A serine at the start of a helix marks this site on an anti-sigma factor antagonist from Flavobacteriales, beside a largely nonpolar surface shared with neighbouring helices. The binder is a nanobody. All structures and outcomes here are computed, and none has been checked by experiment.

Target sequence: MNLKFSTIIEGDCSIVMLSGKILSDGDIEGLSNHIDQLTNWKVIFDLSQLSHINSSGISVFVKTMTKCRINHGDLMITNPNKMISQLFEITKMNEVFTIQNSNEAALNQFK

Starting nanobody: EVQLVESGGGLVQAGGSLRLSCVASGIGASLDFVAWYRQPPGNERDWVATIVDDLVIYADSVKGRFTVSRDNAKNTLYLQMNSLEPEDTATYYCWDFDRNIWGQGTLVTVSS

This is the structural model for those sequences.
Amino acid sequence: MNLKFSTIIEGDCSIVMLSGKILSDGDIEGLSNHIDQLTNWKVIFDLSQLSHINSSGISVFVKTMTKCRINHGDLMITNPNKMISQLFEITKMNEVFTIQNSNEAALNQFK
Amino acid sequence: EVQLVESGGGLVQAGGSLRLSCVASGIGASLDFVAWYRQPPGNERDWVATIVDDLVIYADSVKGRFTVSRDNAKNTLYLQMNSLEPEDTATYYCWDFDRNIWGQGTLVTVSS
């Protein structure tokens, strides 16, 4: 497993901190199961410790965003590194995701 | 080794339609996260559309005229191009995000 994650609760928001790399379907499986068990629909994925993401990871982000929005919340992405930001720009996923420069900015926007 | 092969390009009159294909072949080939780009003669590649699972996003210049669809059984992605205009003239490429590979391209020429 190349991916680790942890979640903290801040008010009615879940902040899921991702660290390491998402290189294969096996790396994302635990995160997918964890997301299925969340009870908040205001979710922040903190990418500050994430160095790489693949199509399976982006797919999980899209599915999470959709589930949150259907339940009147949202997914916000924070702190992508330069390489991941460039991948979002090239694929235009930066127009799909709500991306913030900090967890505080994301929390403020949920207010 | 996975390869992408585009096809379906050709000469078409303005207002016409074409359907392009992008076929992924090789062991483990899939088209889960793919973008269509086009390169007009003498210009840089321009983004056309991205597909991730069931989500498709389009460049403003092609919205309402172009549609992306996928046939997973054939490992094929389609770009249906309707109401073609001369500015749509370009070589069209598909690009696989995970493998960072491009197809060879297929030329579309739209005459006025």

Numbering runs sequentially along each chain, not by an antibody scheme. The serine is the target's Ser55, initially met by the nanobody's Phe33, Phe97 and Asp98. Every design makes one change to the running best, which begins as the starting nanobody.

## Design 1: position 57

Ile57 to Tyr, in CDR2, gives a predicted loss. Isoleucine rests against the target's Lys92 and Val96, whereas the tyrosine variant cannot be placed reliably. The ring may be too bulky here.

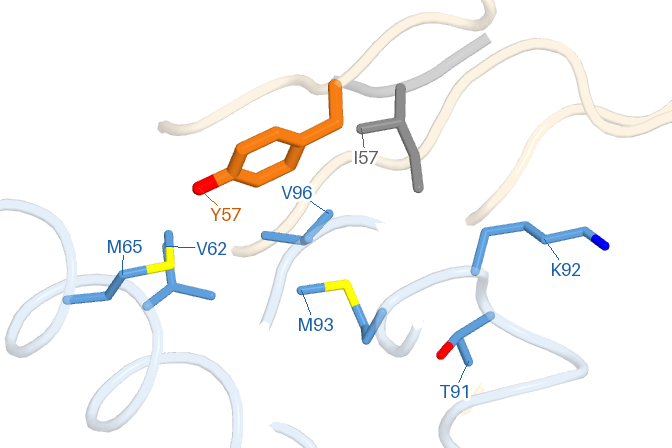
Ile57 to Tyr near target Lys92 and Val96, with the old side chain gray, the new one orange and target residues blue. Here and below, any dashes link polar atoms that lie close in one sampled model; the description keeps to bonds found in a majority of the models.

## Design 2: position 50

With Thr50 to Gln, also in CDR2, predicted affinity decreases sharply. Threonine hydrogen-bonds to the backbone of the target's Thr91, and glutamine yields no dependable complex. Although also polar, it is probably too long to substitute.

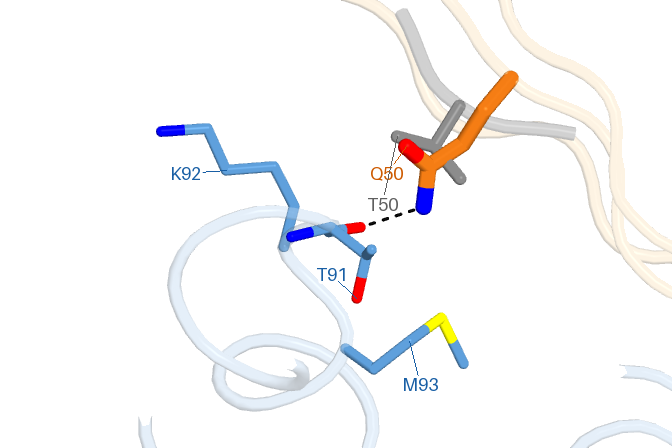
Thr50 to Gln beside target Thr91, Lys92 and Met93.

## Design 3: position 55

Leu55 to Tyr, in CDR2, leaves the ranking essentially unchanged, and leucine stays. Tyrosine keeps the contact with the target's Val62 and adds Met65 and Val96. There is apparently room for a ring, but covering more surface brings no predicted benefit.

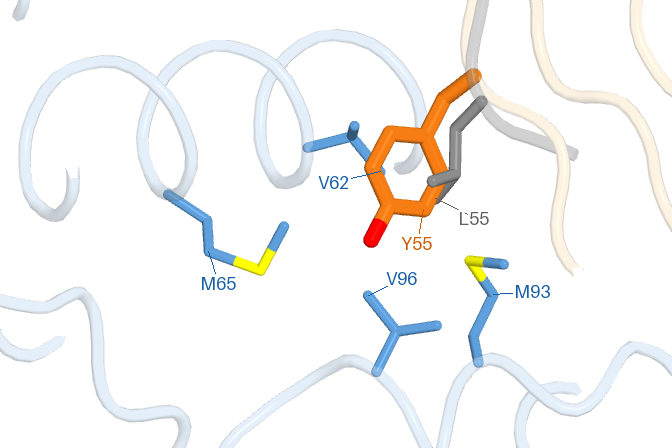
Leu55 to Tyr with target Val62, Met65 and Val96.

## Design 4: position 32

Asp32 to Asn, in CDR1, ranks higher and becomes the running best. Aspartate has no stable target contact, asparagine only grazes the target's Ser55, and the binder's Phe97 loses touch with target Thr91. These contacts hardly explain the gain; removing an unpaired charge near the interface may help.

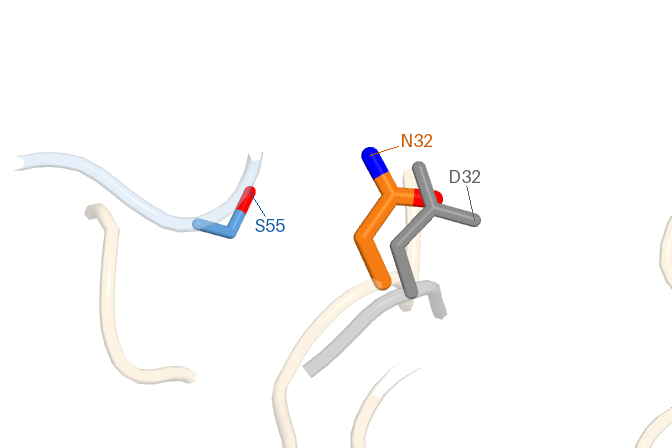
Asp32 to Asn next to target Ser55.

## Design 5: position 50

Thr50 to His brings a large predicted loss. Threonine both touches the target's Thr91 and bonds to its backbone, while histidine leaves the binding arrangement uncertain. Like glutamine, it plausibly needs more space than is available.

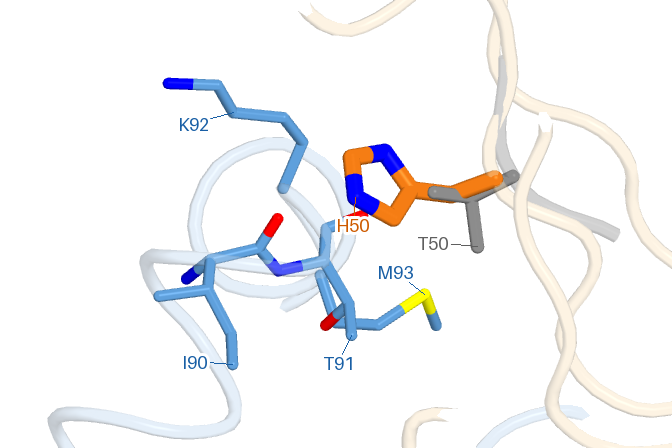
Thr50 to His, laid onto the earlier design's pose, near target Ile90, Thr91 and Lys92.

## Design 6: position 53

Asp53 to Gln, in CDR2, is predicted to bind much worse. In the running best, aspartate hydrogen-bonds to the target's Ser59 and forms a salt bridge with its Lys63. Glutamine keeps the hydrogen bond and touches both residues, but cannot pair charges. That may account for the loss, although the salt bridge appears in only some designs.

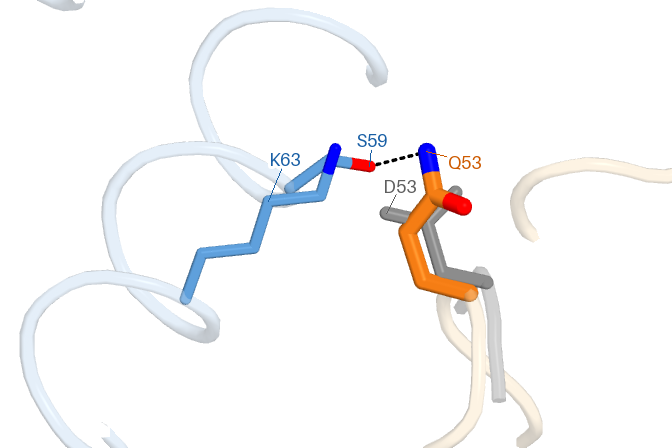
Asp53 to Gln facing target Ser59 and Lys63.

## Design 7: position 98

Asp98 to Gly, in CDR3, ranks lower. Aspartate hydrogen-bonds to both the side chain and backbone of the target's Ser55, which glycine merely brushes. The binder's Phe33 also shifts from target Ile58, Thr91 and Met93 toward Ser59. A carboxylate suits the exposed backbone NH groups at the start of a helix, so an anchor is probably lost.

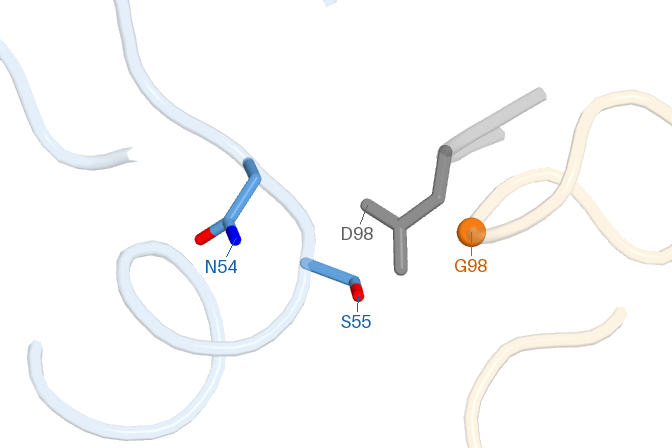
Asp98 to Gly beside target Asn54 and Ser55.

## Design 8: position 33

Predicted affinity increases with Phe33 to Leu, in CDR1, which joins Asn32 in the running best. Leucine retains the target's Ser55, Ile58 and Thr91 but gives up Met93. Meanwhile the binder's Asn32 gains a hydrogen bond to target Ser55, and framework Tyr37 settles against target Ile90. The smaller side chain may let its neighbours approach more closely.

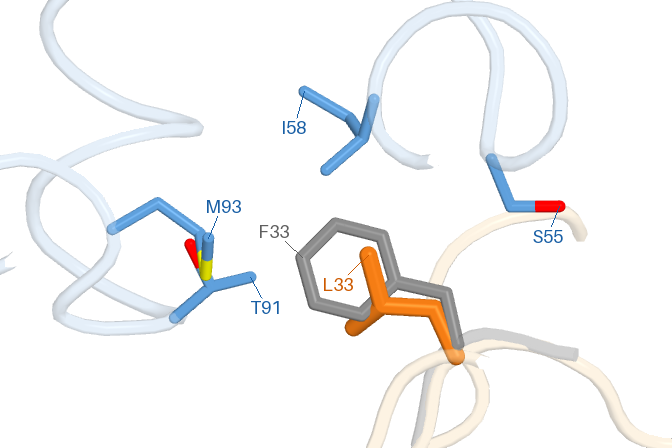
Phe33 to Leu among target Ser55, Ile58, Thr91 and Met93.

## Design 9: position 50

Thr50 to Lys ranks far lower. Lysine touches the target's Thr91 and Lys92, but its hydrogen bond goes to the backbone of Ile90 instead of Thr91. The binder's Tyr37 and Trp95 both lose Ile90, despite new contacts elsewhere. Again, a larger residue seems to disrupt a close fit.

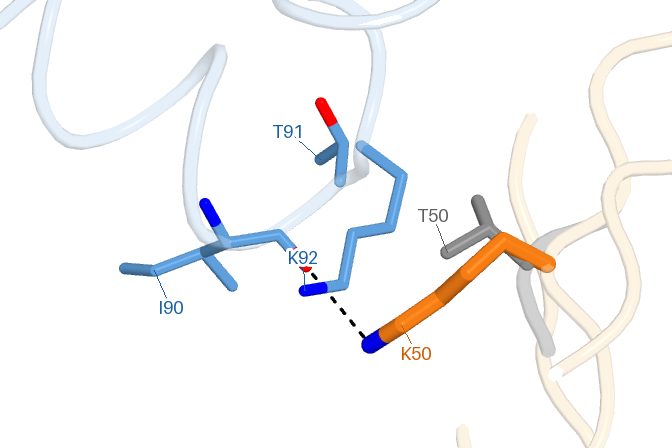
Thr50 to Lys with target Ile90, Thr91 and Lys92.

## Design 10: position 97

Phe97 to Tyr, in CDR3, makes no appreciable difference to predicted affinity, so phenylalanine remains. Either ring lies against the target's Asn54, Ser55, Ile58, Leu87 and Thr91. Tyrosine adds a hydrogen bond to the backbone of target Ile53, and the Asp53 salt bridge to target Lys63 returns, but the binder's Tyr37 loses its packing against target Ile90. The new bonds may only repay the cost of burying polar groups.

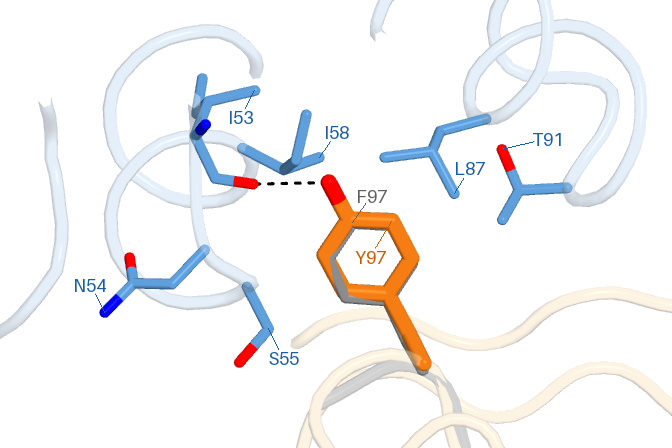
Phe97 to Tyr amid target Ile53, Ser55, Ile58 and Leu87.

## Design 11: position 52

A large predicted loss follows Val52 to Tyr, in CDR2. Valine sits against the target's Ser59 and Met93, and no trustworthy arrangement emerges with tyrosine. The space probably suits a compact side chain.

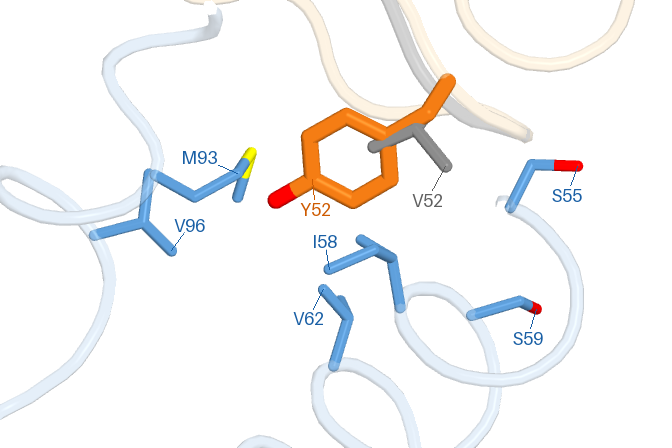
Val52 to Tyr near target Ile58, Ser59 and Met93.

## Design 12: position 33

Leu33 to Ile is predicted to bind far worse. Both isomers touch the target's Ser55, Ile58 and Thr91. With isoleucine, however, the binder's Tyr37 and Thr50 lose their hydrogen bonds to the backbone of target Ile90 and Thr91, even as CDR2 gains contacts with target Val62 and Lys63. Branching nearer the main chain, absent in leucine and phenylalanine, may tilt the interface.

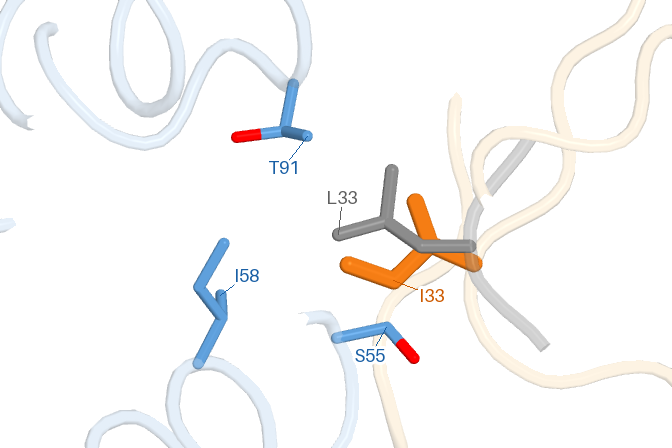
Leu33 to Ile against target Ser55, Ile58 and Thr91.

## Design 13: position 98

Predicted affinity decreases steeply with Asp98 to Ala, and the complex cannot be modelled with confidence. A methyl group cannot make aspartate's hydrogen bonds to the target's Ser55, which is the likely cause, as with glycine.

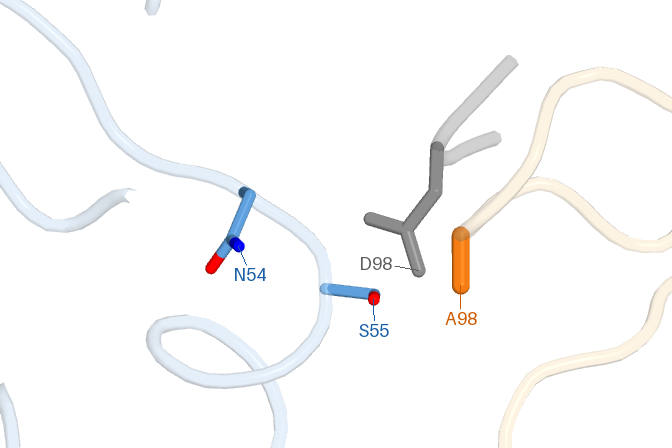
Asp98 to Ala near target Asn54 and Ser55.

## Design 14: position 33

Leu33 to Arg ranks much lower. Leucine's contacts with the target's Ser55, Ile58 and Thr91 give way to an uncertain placement. Arginine would presumably force a long, charged side chain into a patch with no acidic partner.

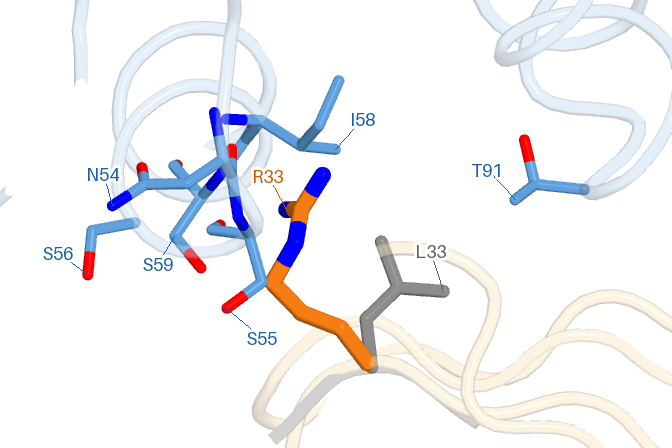
Leu33 to Arg, laid onto the earlier design's pose, near target Ser55, Ile58 and Thr91.

## Design 15: position 52

Val52 to Phe produces a large predicted loss. The ring keeps the target's Ser59 and reaches Ser55, Ile58 and Val62, but leaves Met93, while the binder's Leu55 loses target Val62. Taken with tyrosine, this suggests that bulk is the problem, with or without a hydroxyl.

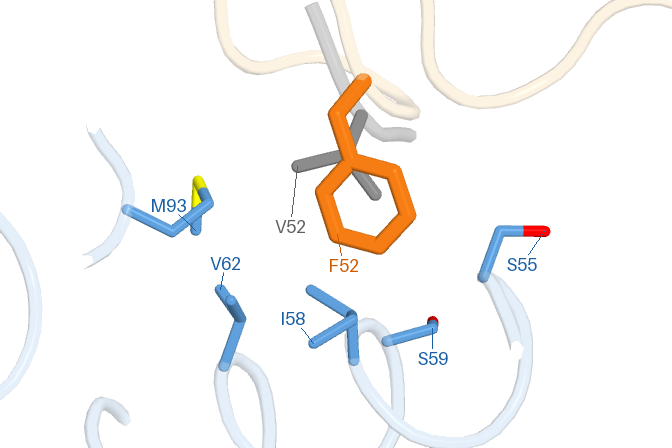
Val52 to Phe among target Ser55, Ile58, Ser59 and Val62.

## Design 16: position 98

With Asp98 to Leu, the nanobody is predicted to bind much worse, and no reliable complex results. Leucine resembles aspartate in shape but cannot bond through its side chain to the target's Ser55. Filling the space appears insufficient without the polar chemistry.

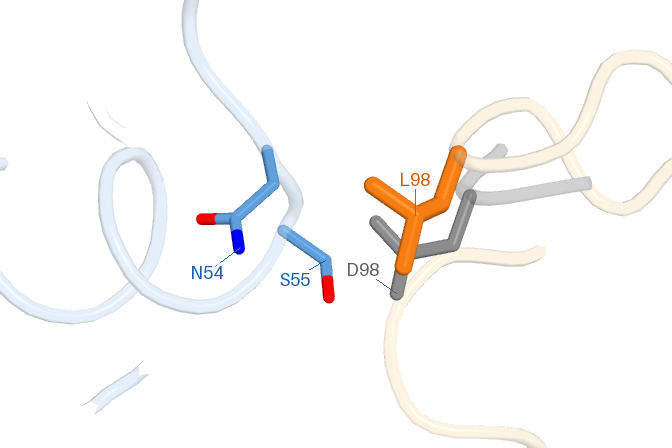
Asp98 to Leu, laid onto the earlier design's pose, beside target Asn54 and Ser55.

## Design 17: position 57

Ile57 to Val lowers predicted affinity. The shorter side chain keeps the target's Val96 but no longer reaches Lys92. Since tyrosine also ranks lower, isoleucine seems to offer enough reach without excess bulk.

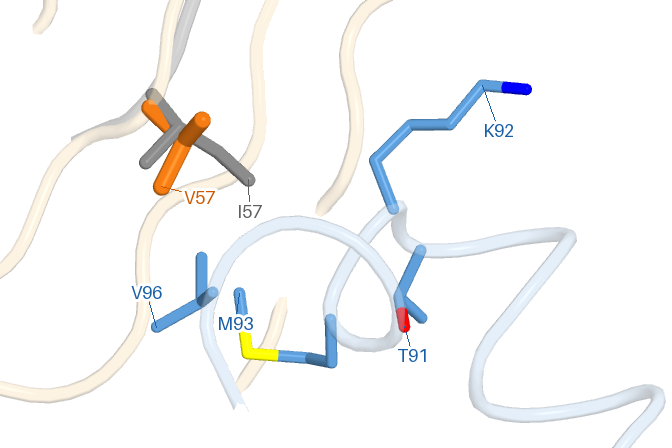
Ile57 to Val near target Lys92 and Val96.

## What the target asks of a binder

The best design overall is design 8, carrying Asp32 to Asn and Phe33 to Leu. It ranks far higher than the starting nanobody, and its interface is predicted with confidence.

Final nanobody: EVQLVESGGGLVQAGGSLRLSCVASGIGASLNLVAWYRQPPGNERDWVATIVDDLVIYADSVKGRFTVSRDNAKNTLYLQMNSLEPEDTATYYCWDFDRNIWGQGTLVTVSS

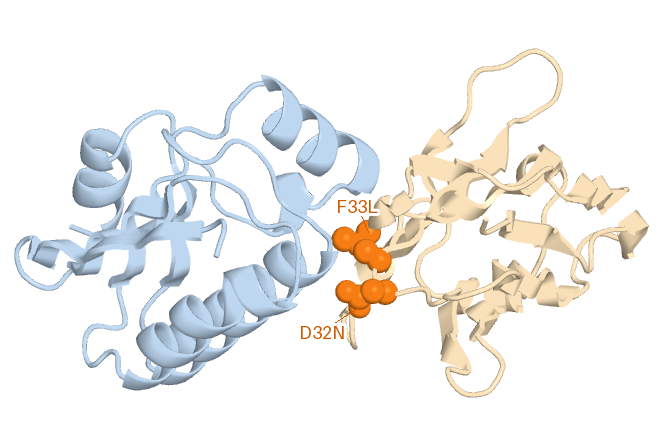
The whole final complex, with the target pale blue, the binder pale orange and the side chains that differ from the start as orange spheres.

The predictions favor polar anchors around a closely fitted nonpolar centre. The target's Ser55 is best served by the binder's Asp98, with neutral Asn32 alongside. The backbone of target Ile90 and Thr91 takes hydrogen bonds from the binder's Tyr37 and small Thr50, and target Ser59 takes one from Asp53, whose charge can also meet target Lys63.

Between these anchors, the favored binder residues are leucine at 33, compact valine at 52, isoleucine at 57 and an aromatic ring at 97. Trp47, Trp95 and Trp102 cover the target's stretch from Ile90 to Lys92, although neither they nor Tyr37 are varied. Tyrosine is tolerated at binder positions 55 and 97 without predicted gain.

The changes to avoid in the binder are larger residues at 50, rings at 52, isoleucine or arginine at 33, valine or tyrosine at 57, and loss of the aspartate at 53 or 98. Across these models, extra contacts count for little when they displace the existing hydrogen bonds or crowd the fit.